# Mutating a nanobody against a urease-associated protein

The starting design is a 121-residue nanobody with no confidently predicted pose on its target, a urease-associated protein or possibly one domain of it. All structures and outcomes here come from computation, not experiment.

Target: MLELRPSCEGCGKSLPPNASDAMICTYECTFCEVCAFTRLRNVCPNCGGNFQHRPIRTRAQLEKHPAGATSHPVSIDEASHARFFERYRDTPPGER

Starting nanobody: QVQLQESGGGLVQAGGSLRLSCAASGTNYRIYYTGWYRQAPGKEREFVAAIFERGTLHYADSVKGRFTISRDNAKNTVYLQMNSLKPEDTAVYYCAVMAEDRTTGLFDDYWGQGTQVTVSS

A model of the two together, with the target as the first chain:
């Protein structure tokens, strides 16, 4: 089930379950739109994949399946990002 | 490729207002965000404000409450309304977009030439 992480792993901005600006990669690393596009330039520092907007869980479903409580560090591995960015910057996401 | 034309800069007294415009042209691109950045002499370029394709707005802390970013989709133009201007807002203001080339699927940045904003005390 999709993990609804509470904050941006790049800058710490709060990203509640209904946030419209939460972005995720396939491994569910979570960033705000600003970090995902302007800092990471659509390349995940942990896997190299692209970002998509996080789907919003309905209020009724949140009662059954609450958001994750686990804190994730506010930290970008810049060396890992640089390696993935160099490898994939000229490759469409579907061909990575 | 996306071409950007900035306008609206100039000289204004502290406390005054200016409205910057960024008009985008080109075909076969999808723009994911449009942002304003500024660079004062001897300083690094800094983020000011952005509007994303889905309408989400972002502001630097230094301009919140004074600047408003907006978009006119019919004109492919993004505006930065700058109110309550201060001497520290003096800079060259750049418009930038991140866009996907619909032919290749690649993402890249496109930058305008900049427009000078000077706020006198």
């Amino acid at each position: 089930m999709l993990e609804l992480r509470p904050s941006c792993e790049g800058c710490g901005k709060s990203l509640p379950p209904n946030a419209s600006d939460a972005m995720i990669c396939t491994y569910e690393c979570t960033f705000c739109e600003v970090c995902a596009f302007t800092r990471l330039r659509n390349v995940c520092p942990n896997c190299g994949g692209n970002f998509q907007h996080r789907p919003i869980r309905t209020r009724a479903q949140l009662e059954k399946h609450p958001a994750g409580a686990t804190s994730h560090p506010v930290s970008i591995d810049e060396a890992s990002h640089a390696r993935f960015f160099e490898r994939y910057r000229d490759t469409p996401p579907g061909e990575r | 490729q996306v071409q950007l034309q900035e306008s609206g800069g100039g000289l204004v007294q502290a406390g005054g207002s200016l409205r910057l415009s960024c008009a985008a042209s080109g075909t076969n691109y999808r723009i994911y965000y449009t942002g304003w950045y500024r660079q004062a002499p001897g300083k690094e370029r800094e983020f000011v404000a952005a509007i994303f394709e889905r309408g989400t707005l972002h502001y630097a802390d230094s301009v919140k409450g004074r600047f408003t970013i907006s978009r006119d989709n019919a004109k492919n133009t993004v505006y930065l309304q700058m109110n309550s201007l201060k001497p520290e807002d003096t800079a060259v203001y750049y418009c930038a977009v991140m866009a996907e080339d619909r032919t290749t699927g690649l993402f890249d940045d496109y930058w305008g030439q900049g427009t000078q904003v000077t706020v006198s005390s």

Each mutant is built on the baseline, the best design so far, and compared with it. Mutations are always in the nanobody, and numbering is sequential along each chain.

## Phe52 to Ile and Thr104 to Val

Phe52 in CDR2 and Thr104 in CDR3 have no reliable contacts yet. Making both aliphatic scores below the starting design. The pose remains uncertain, so contacts offer no explanation.

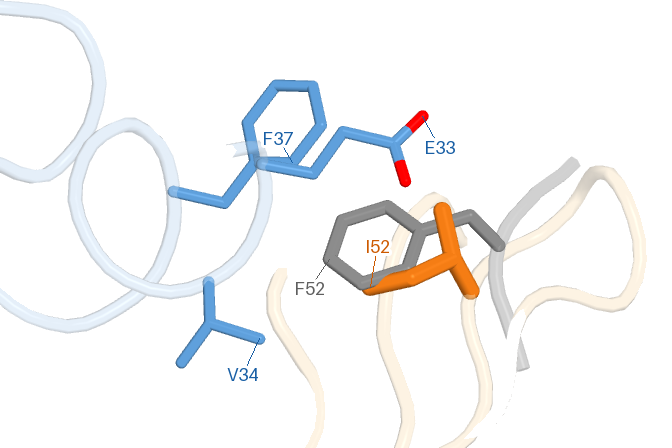
Phe52 to Ile near target Glu33, Val34 and Phe37, with the old side chain gray, the new one orange and the target blue. Each close-up shows one of several predicted models, with close polar atoms joined by dashes; the text follows the consensus of the predictions, so the two can differ.

## Phe107 to Ser

Phe107 in CDR3 likewise has no known partner. The serine mutant scores above the start and becomes the baseline. A confident pose emerges, with Ser107 just grazing target Asn42. Removing an obstructive ring may matter more than that faint contact.

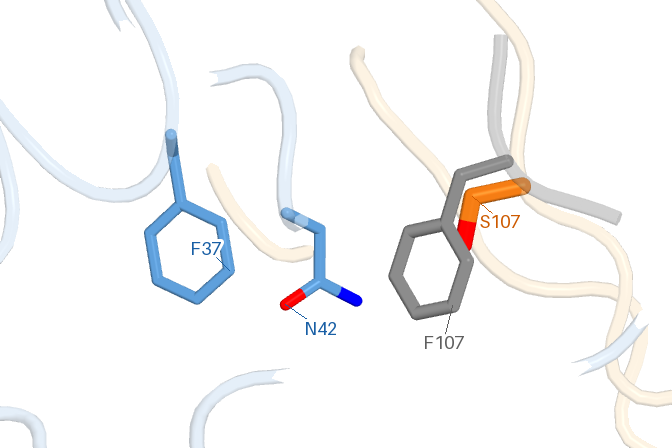
Phe107 to Ser, with target Phe37 and Asn42.

## Arg54 to Thr and Leu106 to Phe

Arg54 in CDR2 rests against target His53, and Leu106 in CDR3 against the target loop of Asp90, Thr91 and Pro92. The pair scores below the baseline. Thr54 hydrogen-bonds to target Glu33 instead, while Phe106 misses Thr91. The ring may suit this loop poorly, though either mutation could be responsible.

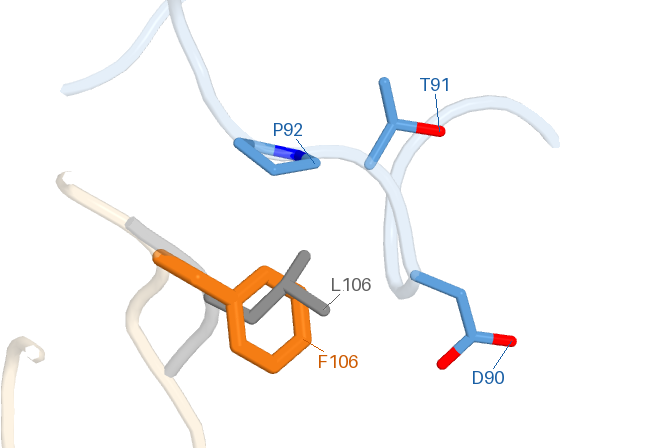
Leu106 to Phe, with target Asp90, Thr91 and Pro92.

## Arg54 to Lys

This mutation keeps the positive charge beside target His53. It scores below the baseline. Lysine still lies against the histidine, perhaps less snugly than arginine's flat guanidinium group.

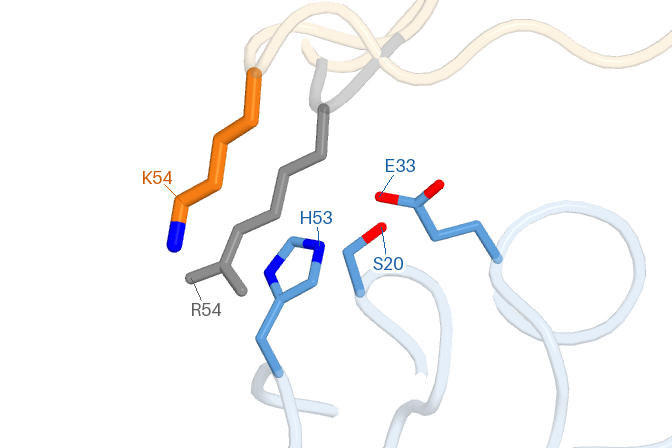
Arg54 to Lys, with target Ser20, Glu33 and His53.

## Thr56 to Asn and Asp109 to Leu

Thr56 in CDR2 hydrogen-bonds to target Glu33, and Asp109 in CDR3 forms a salt bridge with target Arg41. Their replacement scores below the baseline. Asn56 keeps Glu33 and adds a hydrogen bond to target Ser20, but Leu109 finds no steady partner. Losing the charge pair probably outweighs the new bond.

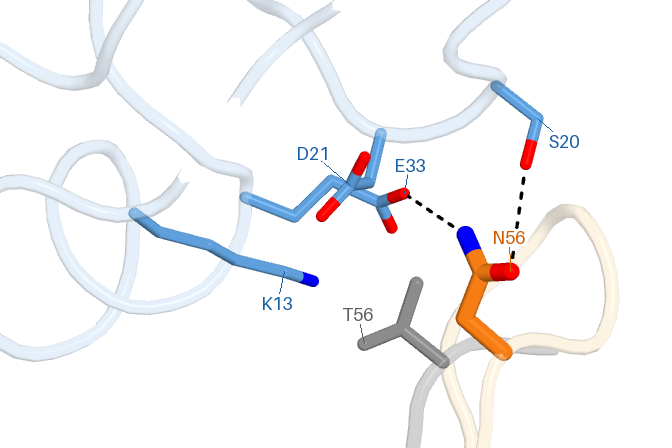
Thr56 to Asn, with target Ser20, Asp21 and Glu33.

## Tyr32 to Phe and Thr104 to Ile

Tyr32 in CDR1 lies against target Phe37, while Thr104 only brushes target Pro92. This mutant scores far below the baseline and loses its confident pose. Each mutation removes a hydroxyl, and the result cannot say which matters.

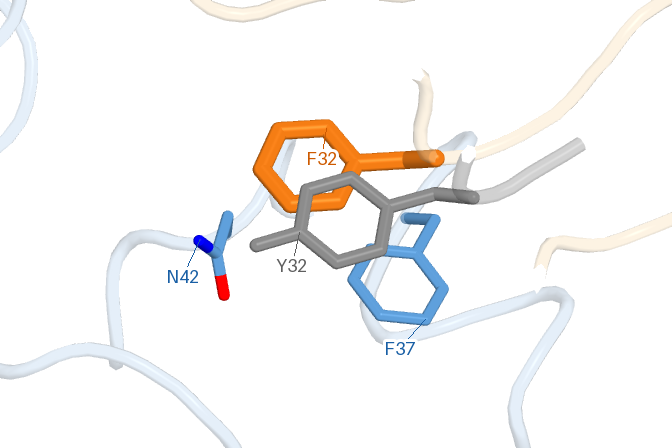
Tyr32 to Phe, with target Phe37 and Asn42.

## Thr56 to Asn and Met98 to Leu

Thr56 bonds to target Glu33, and Met98 in CDR3 nestles against target Phe37 and Arg41. The combination scores above the baseline, and both mutations are carried forward. Asn56 again bridges target Ser20 and Glu33, now with the Asp109 salt bridge retained. Leu98 keeps methionine's partners with a less flexible side chain. Either could help.

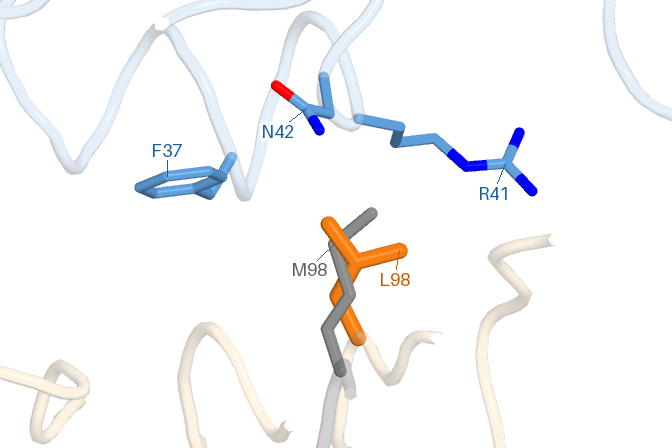
Met98 to Leu, with target Phe37, Arg41 and Asn42.

## Leu106 to Ile and Asp109 to Pro

Leu106 covers target Asp90 through Pro92, and Asp109 pairs with target Arg41. Changing both scores far below the baseline, and the pose shifts. Ile106 moves to target Arg41 and Asn42, making a backbone hydrogen bond with target Arg89. Pro109 hardly reaches Arg41, whose salt bridge passes to nanobody Asp108, and nanobody Phe52 loses target Thr38. Proline's constrained backbone may reshape CDR3.

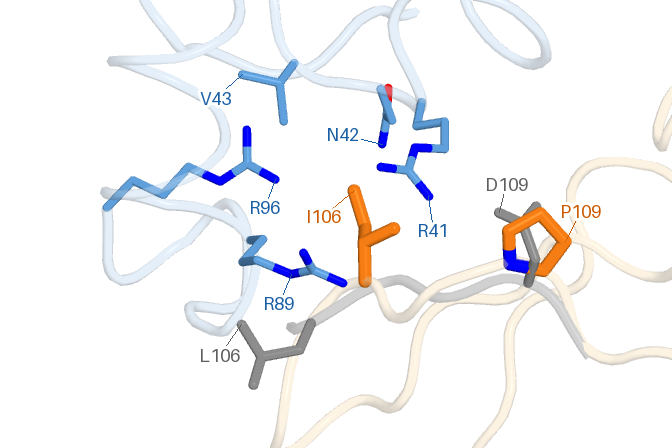
Leu106 to Ile and Asp109 to Pro near target Arg41, Asn42 and Arg89, with the old nanobody laid onto the new pose.

## Phe52 to Trp and Asn56 to Arg

Phe52 spans Glu33, Val34, Phe37 and Thr38 on a target helix, while Asn56 bonds to target Ser20 and Glu33. Enlarging both scores far below the baseline. No reliable pose remains, possibly because the larger side chains crowd the helix.

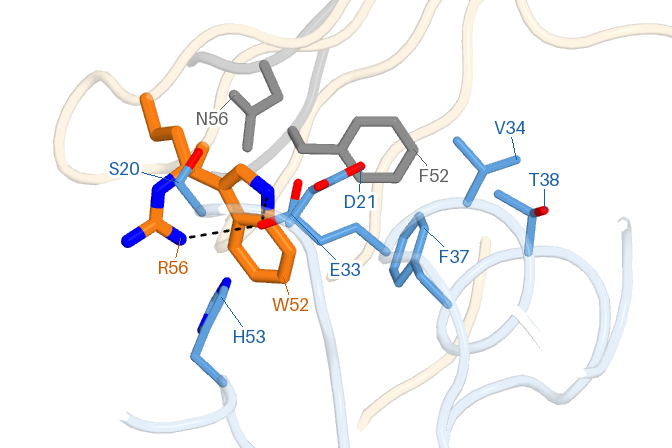
Phe52 to Trp and Asn56 to Arg, with target Ser20, Glu33, Val34, Phe37 and Thr38.

## Tyr32 to Trp and Tyr33 to His

Both CDR1 tyrosines touch target Phe37, and Tyr33 also meets target Thr38. With these other rings, the design scores far below the baseline. Its placement becomes uncertain, suggesting that aromatic character alone is insufficient.

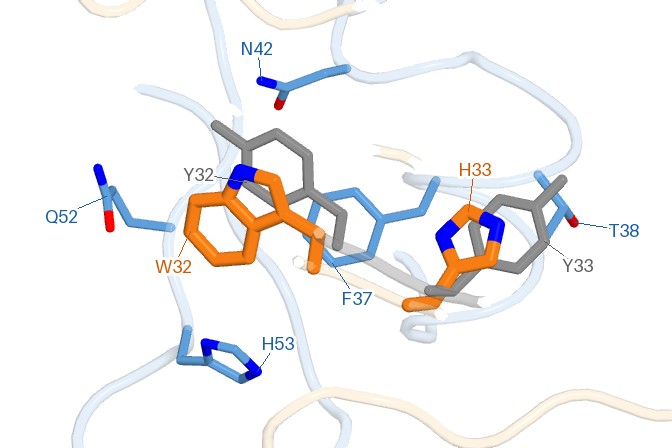
Tyr32 to Trp and Tyr33 to His, with target Phe37 and Thr38.

## Tyr33 to Leu and Asp109 to Glu

Tyr33 sits on target Phe37 and Thr38, and Asp109 engages target Arg41. The mutant scores far below the baseline, without a dependable pose. Glutamate preserves the charge but lengthens its reach, while leucine gives up the ring. Either could disturb the fit.

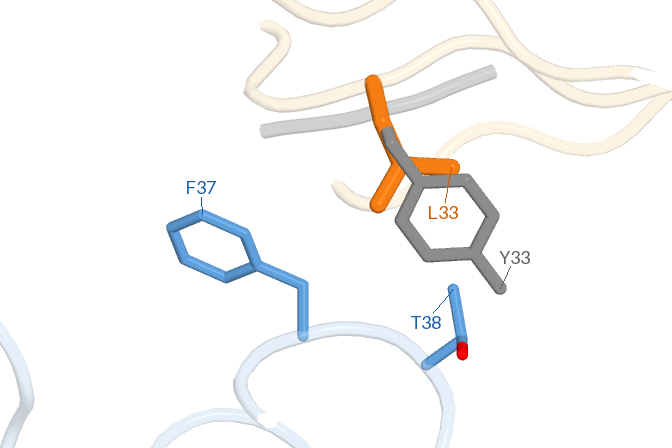
Tyr33 to Leu, with target Phe37 and Thr38.

## Tyr32 to Trp and Arg54 to Asn

Tyr32 contacts target Phe37, and Arg54 contacts target His53. This pairing scores far below the baseline and cannot be placed confidently. Both Trp32 mutants lose the pose, hinting at excess bulk, although neither isolates that mutation.

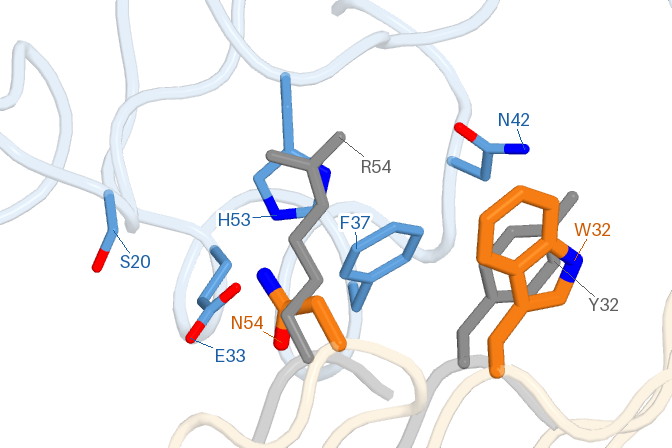
Tyr32 to Trp and Arg54 to Asn, with target Glu33, Phe37 and His53.

## Asp108 to His

Asp108 in CDR3 lies at the edge of target Arg41. Histidine here scores below the baseline. It only skims target Arg89 and Asp90, so in this setting it may surrender a weak charge attraction without gaining a firm contact.

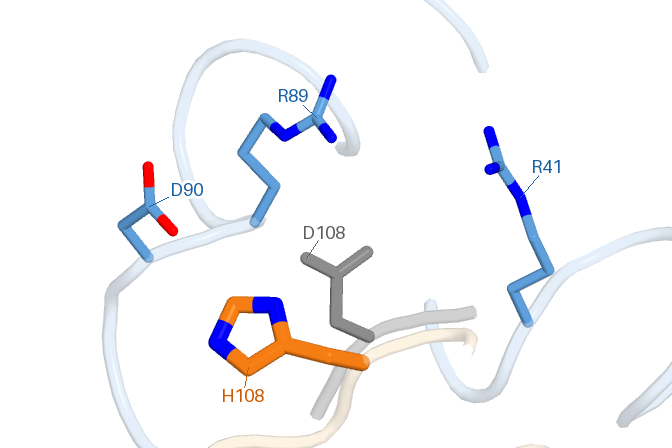
Asp108 to His, with target Arg41, Arg89 and Asp90.

## Phe52 to His and Leu106 to Asn

Phe52 covers the target helix and Leu106 the target loop around Pro92. The more polar mutant scores far below the baseline. Its pose is unresolved, plausibly because two hydrophobic contacts are weakened together.

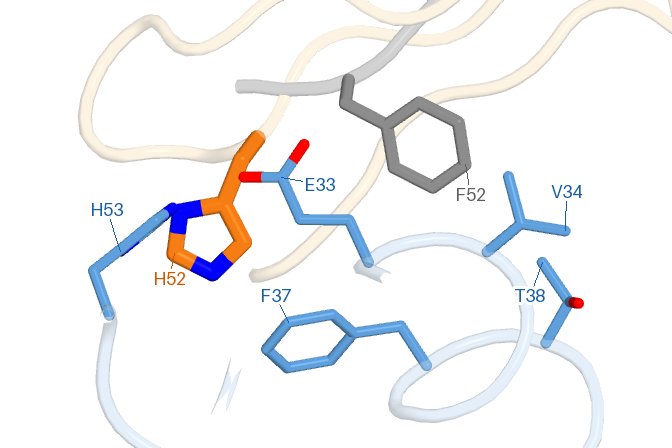
Phe52 to His, with target Glu33, Val34, Phe37 and Thr38.

## Phe52 to His and Asn56 to Arg

Phe52 and Asn56 flank target Glu33, one by packing and one by hydrogen bonding. This mutant scores far below the baseline, again with no trustworthy pose. Arginine could pair with glutamate, but charge complementarity apparently does not rescue this combination.

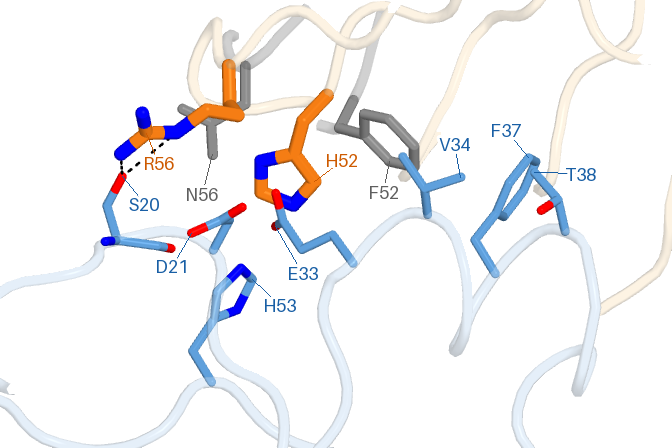
Phe52 to His and Asn56 to Arg, with target Ser20, Glu33 and Phe37.

## Tyr33 to Ser

Tyr33 presents its ring to target Phe37 and Thr38, whereas serine offers only a short hydroxyl side chain. The mutant scores far below the baseline. This single mutation erases the confident pose, suggesting that the ring anchors the nanobody on the helix.

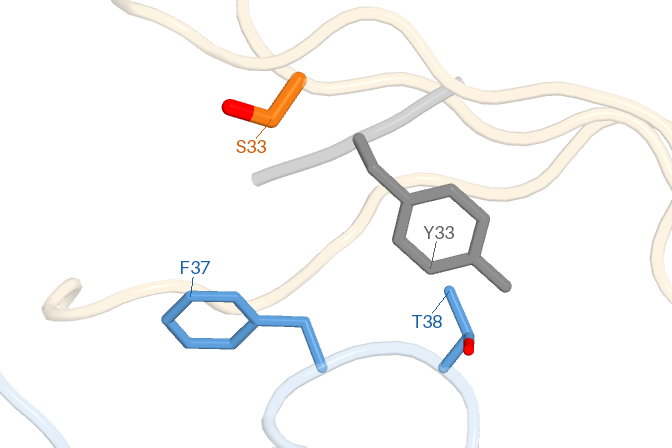
Tyr33 to Ser, with target Phe37 and Thr38.

## Ile31 to Tyr and Arg54 to Ser

Ile31 in CDR1 has no steady target contact, while Arg54 leans on target His53. The mutant scores above the baseline and replaces it. Tyr31 also lacks a partner, but Ser54 hydrogen-bonds to target Glu33. That bond may help, though Thr54 made it too in a lower-scoring pair, and Tyr31 could act indirectly.

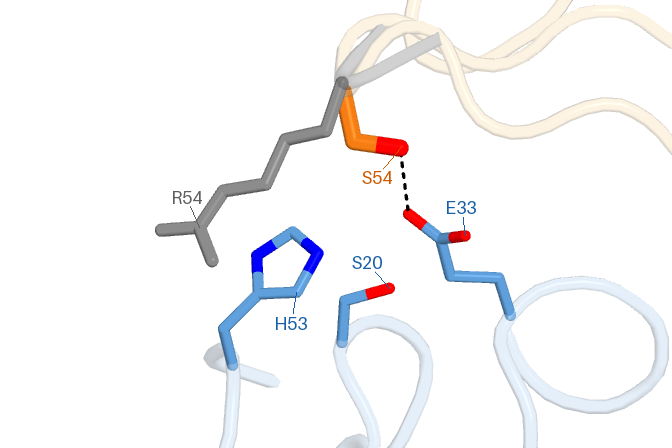
Arg54 to Ser, with target Ser20, Glu33 and His53.

## Asn28 to Asp and Ser54 to Arg

Asn28 in CDR1 makes no lasting target contact, and Ser54 bonds to target Glu33. Together the mutations score below the baseline. Asp28 remains unengaged, while Arg54 returns to target His53, even hydrogen-bonding to it. Glu33 may be the better partner, although the added negative charge could also contribute.

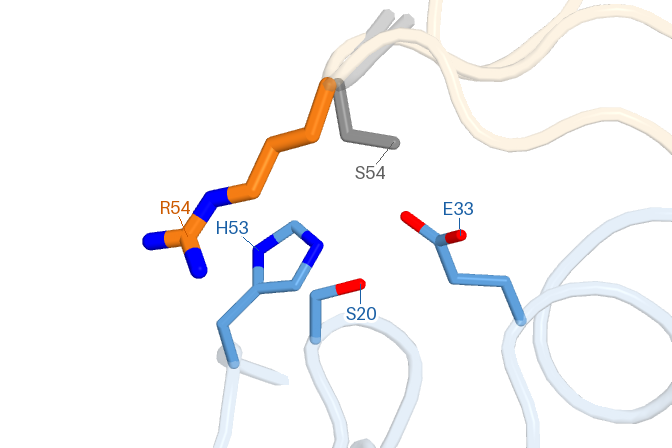
Ser54 to Arg, with target Ser20, Glu33 and His53.

## Leu106 to Val and Asp108 to His

Leu106 touches target Asp90, Thr91 and Pro92, while Asp108 now has no steady partner. This mutant scores above the baseline, and both mutations are kept. Val106 retains Asp90 and Pro92, and His108 hydrogen-bonds to Asp90. Since His108 alone lowered an earlier baseline's score, its value seems to depend on context, perhaps on room left by the smaller valine.

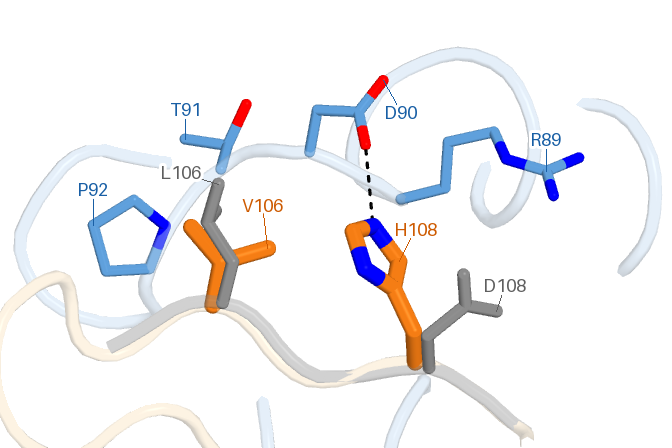
Leu106 to Val and Asp108 to His, with target Arg89, Asp90, Thr91 and Pro92.

## What the target wants from a binder

The last mutant is the best overall, scoring far above the start with a confidently predicted interface. It carries Ile31 to Tyr, Arg54 to Ser, Thr56 to Asn, Met98 to Leu, Leu106 to Val, Phe107 to Ser and Asp108 to His.

Final nanobody: QVQLQESGGGLVQAGGSLRLSCAASGTNYRYYYTGWYRQAPGKEREFVAAIFESGNLHYADSVKGRFTISRDNAKNTVYLQMNSLKPEDTAVYYCAVLAEDRTTGVSHDYWGQGTQVTVSS

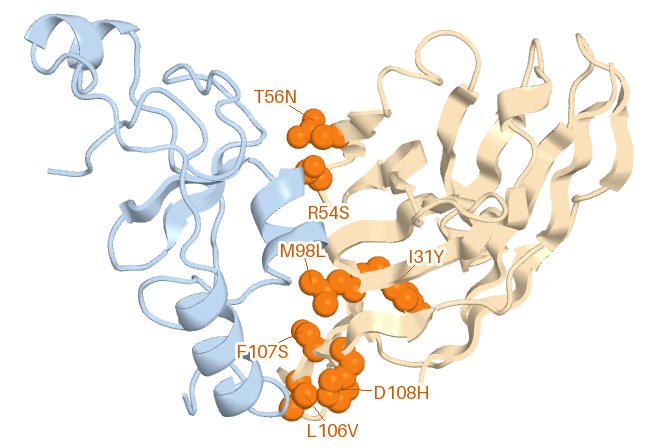
The final complex, with the target pale blue, the nanobody pale orange and side chains differing from the start as orange spheres.

The predictions favor covering the target helix around Phe37 with nanobody Tyr32, Tyr33, Phe52 and Leu98, with His58 against target Val34. Beside this patch, they favor short, neutral hydrogen-bond donors: Ser54 and Asn56 for target Glu33, with Asn56 also reaching target Ser20.

In CDR3, they favor Asp109 opposite target Arg41, a small serine at 107, and compact Val106 against target Asp90 and Pro92, accompanied by His108 bonding to Asp90.

The predictions argue against a bulky ring at nanobody position 107, long basic side chains at 54 or 56, and replacing Asp109 or the aromatics at 32, 33 and 52. Much of that evidence comes from paired mutations; the clearest single-residue lessons are to keep Tyr33 and to trade Phe107 for serine.